Scientist: What surface does this minibinder cover on its target, a calcium binding protein from Echinostomatoidea?

Target: MPSVQEVEKLLHVLDRNGDGKVSAEELKAFADDSKCPLDSNKIKAFIKEHDKNKDGKLDLKELVSILSS

Starting binder: SNPGRPPHVEFFEILAEIVDHMAKEIRELAEAGELKRAKELLEKFNVIVKQLRSMVRYMKELGLLDEVKAIIKKTKDPTAKRILEEFLKEAEN

This is the structural model for those sequences.
Amino acid sequence: MPSVQEVEKLLHVLDRNGDGKVSAEELKAFADDSKCPLDSNKIKAFIKEHDKNKDGKLDLKELVSILSS
Amino acid sequence: SNPGRPPHVEFFEILAEIVDHMAKEIRELAEAGELKRAKELLEKFNVIVKQLRSMVRYMKELGLLDEVKAIIKKTKDPTAKRILEEFLKEAEN
Repeated sequence: MPSVQEVEKLLHVLDRNGDGKVSAEELKAFADDSKCPLDSNKIKAFIKEHDKNKDGKLDLKELVSILSS
Repeated sequence: SNPGRPPHVEFFEILAEIVDHMAKEIRELAEAGELKRAKELLEKFNVIVKQLRSMVRYMKELGLLDEVKAIIKKTKDPTAKRILEEFLKEAEN
């Protein structure tokens, strides 16, 4: 099972504005910086499906829950 | 039809696709002499790769290694592909 520390480090890498969360827009922007043609609808659907508090983002607790479930 | 995929598979696929392209970009930056940018991207790459390693081990426990194999098959960059294949071998060990 992935550790909370590993997930926190991943979140820090993906979190472009430093708010402790990752949005679909931030993940897409990260992919674009890496020249990855990620489907924005796929990203949006993933975030929306697992965004428990409906703020359009995934926080550390939500990411750990996804990866540990 | 196709029922919804487990979230582990969805997120693994997103991250795997990102590192596939990151590996190519890192190599191209290094070859162009843009070593500071290449190093910055490599540091992020290593964090994501470590997460992928842990996910493969957990996906074995969940019976999802066939999904990992399918994603590796789609991975184009030889370095990224070799890394993911190594994680698969470790989990099957």

Colleague: Its first two helices cover a largely hydrophobic patch, including target Leu10, Phe30, Leu38, Phe46 and Leu67, bordered by polar residues. All structures and binding effects here are computed predictions, not laboratory measurements. Each candidate edits the parent, the best design so far.

Scientist: Binder Lys44, in helix 2, rests against target Val13 and Phe30. What's the verdict on K44L?

Colleague: Unfavourable, with weaker predicted binding. This candidate has no reliable bound arrangement, so contacts can't explain why.

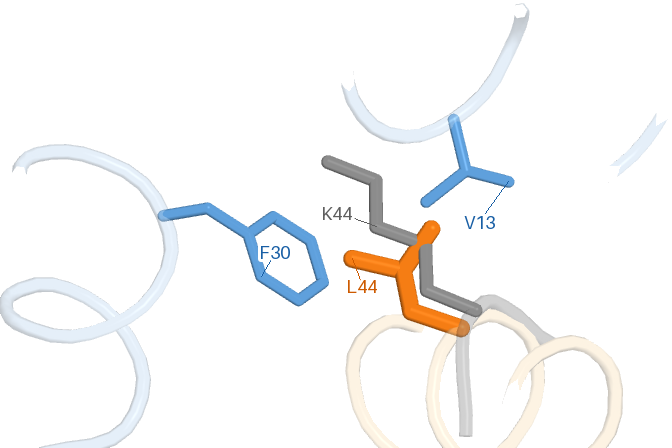
K44L beside target Val13 and Phe30, with the old side chain gray, the new one orange and target residues blue. In every panel, a dashed line is a polar contact in that particular model; only those that persist from model to model count as bonds in the text.

Scientist: Binder Val47, a turn along, touches target Lys9 and Val13. Is binding better after V47M, or not?

Colleague: Not. It's predicted to be far worse, so the parent stays. The binder's placement is uncertain, but the longer methionine may not fit.

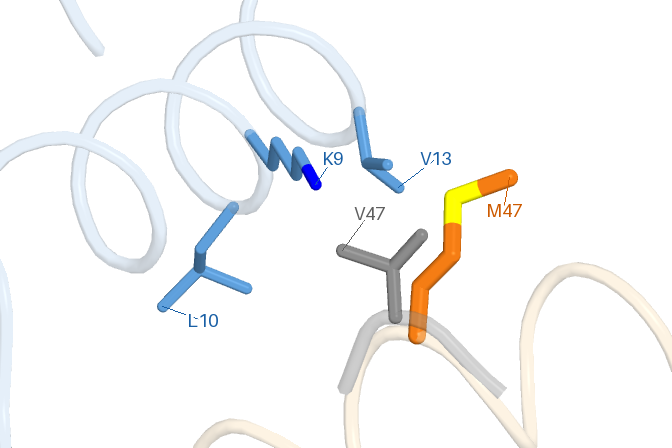
V47M beside target Lys9, Leu10 and Val13.

Scientist: Binder His8, in helix 1, touches target Leu67 and hydrogen-bonds to Ser69 and the Ile66 backbone. Does H8S enhance binding?

Colleague: Yes, it enhances predicted binding, and this becomes the parent. Ser8 still touches target Leu67, makes backbone-to-backbone hydrogen bonds with Ile66 and Ser69, and also bonds its side chain to the Ser69 backbone. A smaller residue probably lets the main chains approach.

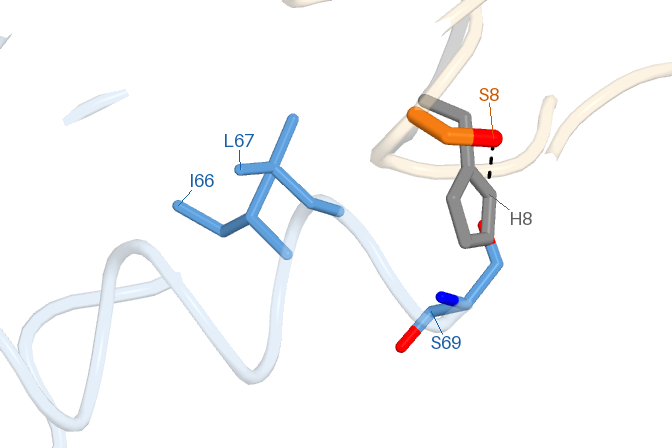
H8S beside target Ile66, Leu67 and Ser69.

Scientist: Binder Met22, in helix 1, lies against target Phe30. Does M22N do anything to binding at all?

Colleague: Yes, it's predicted to weaken it, so Met22 stays. Asn22 hydrogen-bonds to target Ser34 but leaves Phe30. The polar bond seems a poor exchange for covering an aromatic ring.

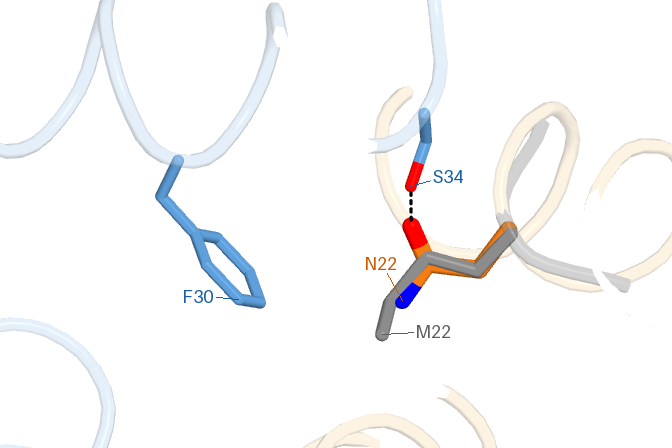
M22N beside target Phe30 and Ser34.

Scientist: Binder Glu17, in helix 1, contacts Cys36 and Leu38 in a target loop. Does E17F weaken the interaction?

Colleague: No, the modelled interaction tightens, and the edit is kept. Phe17 retains those contacts and adds target Pro37, while binder Ile14 gains target Leu38. A ring likely suits this nonpolar stretch better than a carboxylate.

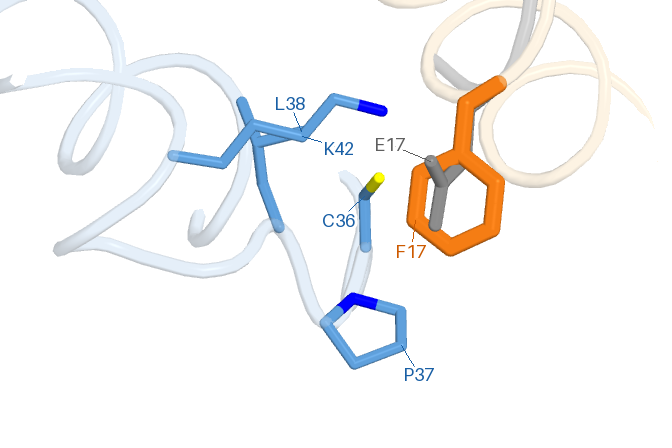
E17F beside target Cys36, Pro37, Leu38 and Lys42.

Scientist: Binder Leu42, in helix 2, has no consistent contact with the target. What's the verdict on L42K?

Colleague: Neutral. Predicted binding is about the same, so the parent stands. Lysine finds no steady partner either, which may be why.

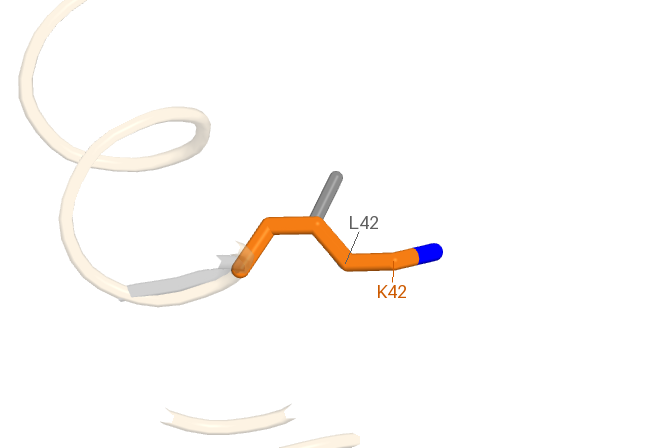
L42K, with no target residue near enough to draw.

Scientist: Binder Asp66, in helix 3, also lies off the interface. Is binding better after D66N, or not?

Colleague: Not better; essentially unchanged in the prediction. Asparagine doesn't engage the target either, so the charge here probably matters little. Asp66 stays.

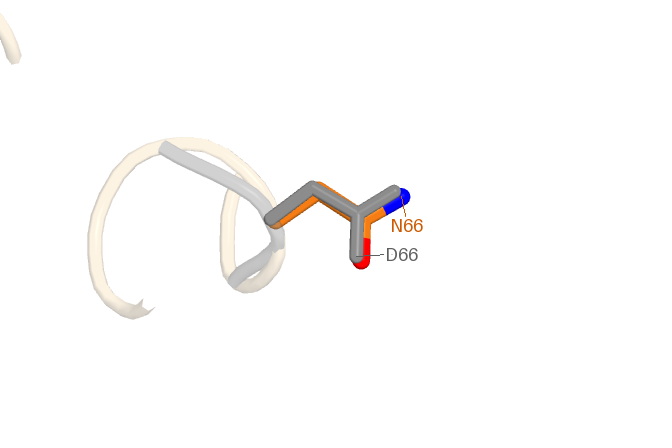
D66N, with no target residue near enough to draw.

Scientist: Binder Glu13, in helix 1, forms a salt bridge with target Lys42. Does E13D enhance binding?

Colleague: No, computed binding is practically unaltered, and Glu13 stays. The shorter aspartate keeps the bridge, so either acid seems adequate. Binder Lys50 also comes near the like-charged target Lys9, without evident cost.

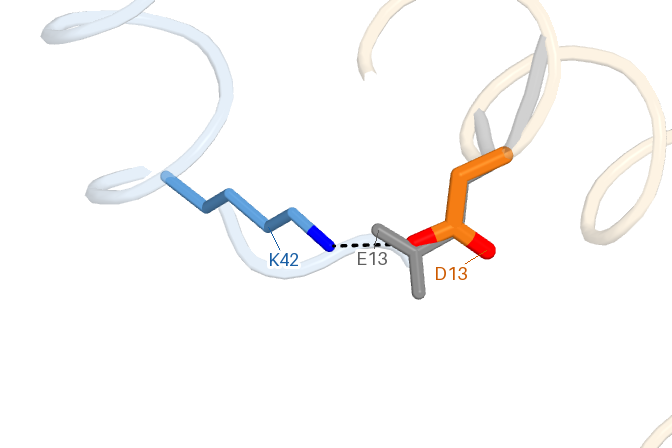
E13D beside target Lys42.

Scientist: Binder Tyr58, in helix 2, touches target Met1, Pro2, Leu67 and Ser68. Does Y58Q do anything to binding at all?

Colleague: Not really, it's predicted to be neutral and isn't kept. Gln58 trades that packing for a hydrogen bond to the target's Met1 backbone, perhaps an even exchange.

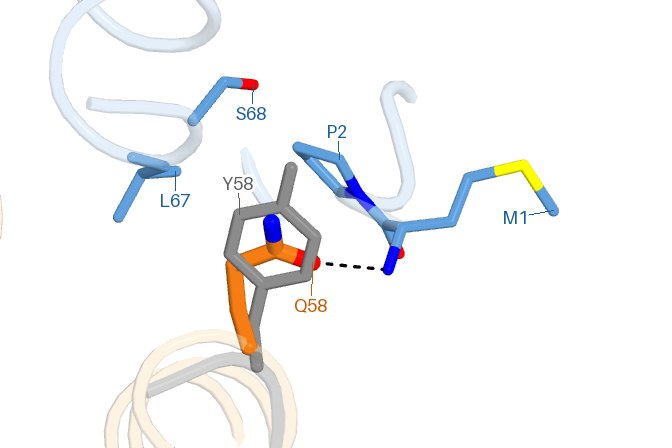
Y58Q beside target Met1, Pro2, Leu67 and Ser68.

Scientist: Binder Glu61, in helix 2, only grazes target Met1. Does E61R weaken the interaction?

Colleague: No, the modelled interaction is essentially unaffected, and the parent stands. Arginine merely brushes the same residue, probably too lightly for charge reversal to matter.

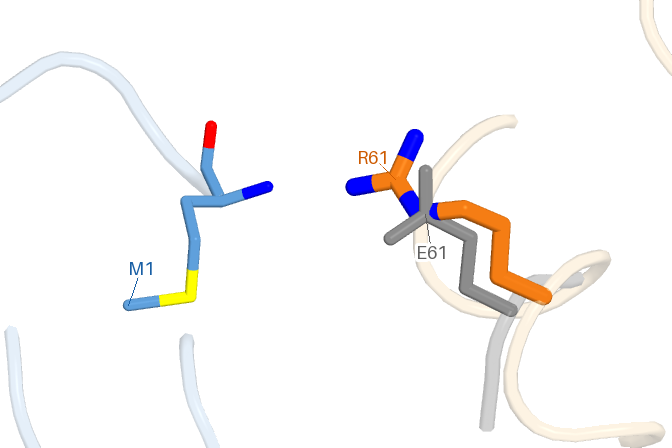
E61R beside target Met1.

Scientist: Binder Pro7, early in helix 1, nestles against target His50, Ile66 and Ser69. What's the verdict on P7V?

Colleague: Unfavourable, with far weaker predicted binding, so Pro7 stays. Valine touches target Phe46, His50 and Ile66, but binder Ser8 loses its backbone-to-backbone bonds with target Ile66 and Ser69. Proline's rigid ring may hold the main chain in position for them.

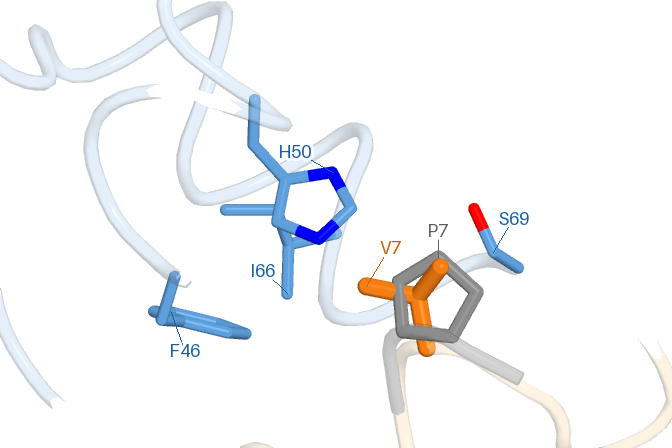
P7V beside target Phe46, His50, Ile66 and Ser69.

Scientist: Back to binder Tyr58, against target Met1, Pro2, Leu67 and Ser68. Is binding better after Y58I, or not?

Colleague: Not better; it's expected to be about the same, and Tyr58 stays. Isoleucine retains only target Pro2. Together with Y58Q, this suggests that the ring's broad packing is dispensable.

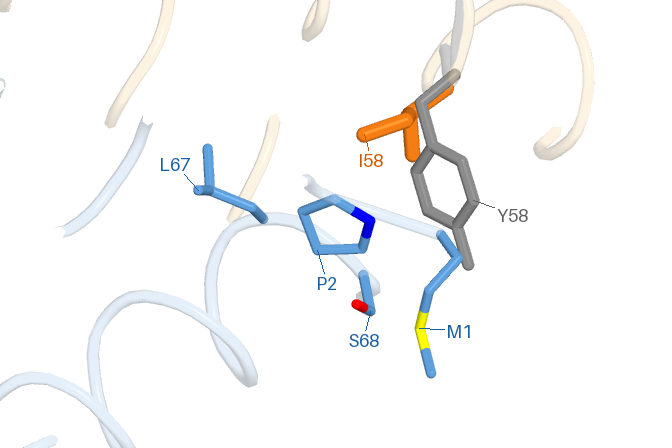
Y58I beside target Met1, Pro2, Leu67 and Ser68.

Scientist: Binder Glu25, in helix 1, meets target Ser34 and Lys35. Does E25M enhance binding?

Colleague: No, predicted binding hardly changes, so the edit is dropped. Methionine meets the same residues, suggesting that this contact needs no negative charge.

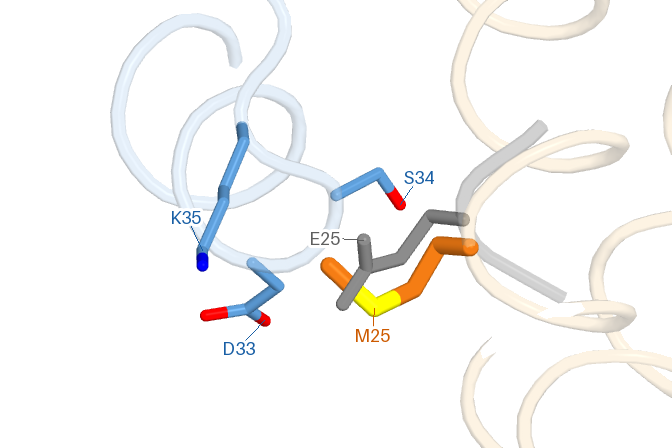
E25M beside target Asp33, Ser34 and Lys35.

Scientist: In the parent carrying H8S and E17F, binder Lys44 still touches target Val13 and Phe30. Does K44L do anything to binding here?

Colleague: Yes, it again weakens predicted binding, so Lys44 stays. Leucine keeps the same partners, so the contacts don't explain the loss. Lysine's flexible stem and water-friendly tip might suit this spot better.

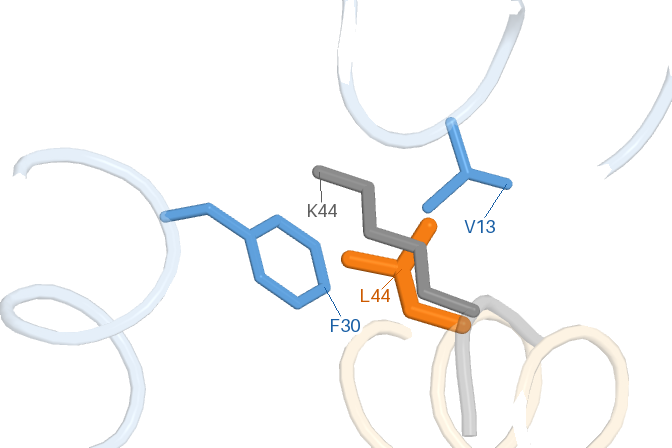
K44L beside target Val13 and Phe30.

Scientist: Binder Ile48, in helix 2, leans on target Phe30. Does I48V weaken the interaction?

Colleague: No, the computed interaction tightens, making this candidate the parent. Valine still meets target Phe30, while binder Ile18 gains target Ala31 and binder Lys50 gains target Glu6. Trimming a carbon may let both helices settle more snugly.

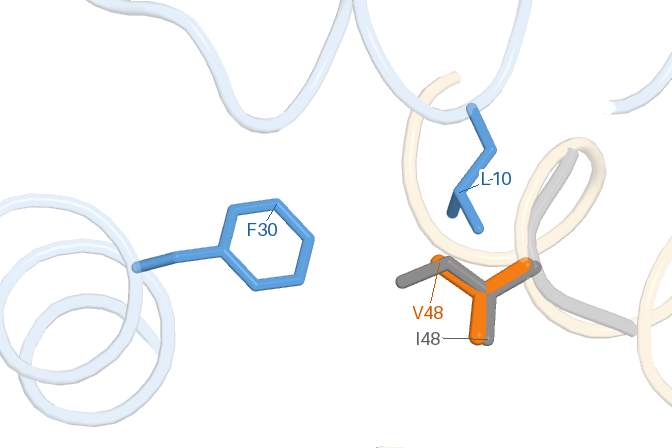
I48V beside target Leu10 and Phe30.

Scientist: Binder Ile14, in helix 1, sits against target Leu38 and Phe46. What's the verdict on I14M?

Colleague: Neutral. Predicted binding is much the same, and Ile14 stays. Methionine keeps those partners, so either hydrophobic shape appears to serve.

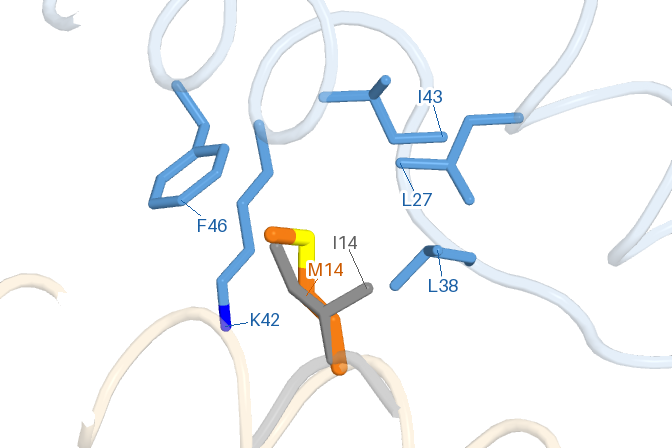
I14M beside target Leu27, Leu38, Lys42, Ile43 and Phe46.

Scientist: Which design comes out best overall?

Colleague: The one carrying H8S, E17F and I48V. It has a confidently modelled interface and is predicted to bind far better than the starting binder.

Final binder: SNPGRPPSVEFFEILAFIVDHMAKEIRELAEAGELKRAKELLEKFNVVVKQLRSMVRYMKELGLLDEVKAIIKKTKDPTAKRILEEFLKEAEN

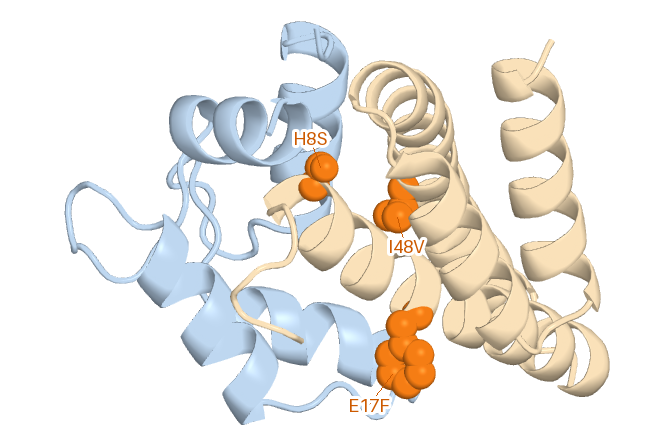
The whole final complex, with the target pale blue, the binder pale orange and side chains that differ from the start as orange spheres.

Scientist: So what does this target want from a binder?

Colleague: The predictions favour hydrophobic coverage, with backbone hydrogen bonds at the target's C-terminal end. There, the binder does best with rigid Pro7 beside small Ser8. Further along helix 1, aromatic Phe17 suits the target's Cys36 to Leu38 loop, and nonpolar Met22 suits target Phe30. Binder Phe11 and Ile18 also line the hydrophobic patch, though no edit tests them. Binder position 14 accepts isoleucine or methionine, and position 13 either acid opposite target Lys42.

On binder helix 2, the predictions favour Lys44 and compact valines at 47 and 48. They argue against leucine at 44, methionine at 47, asparagine at 22 and valine at 7. The edits at peripheral binder positions 25, 58 and 61, or off the interface at 42 and 66, make little predicted difference. Close fit appears to matter more than simply adding hydrophobic bulk.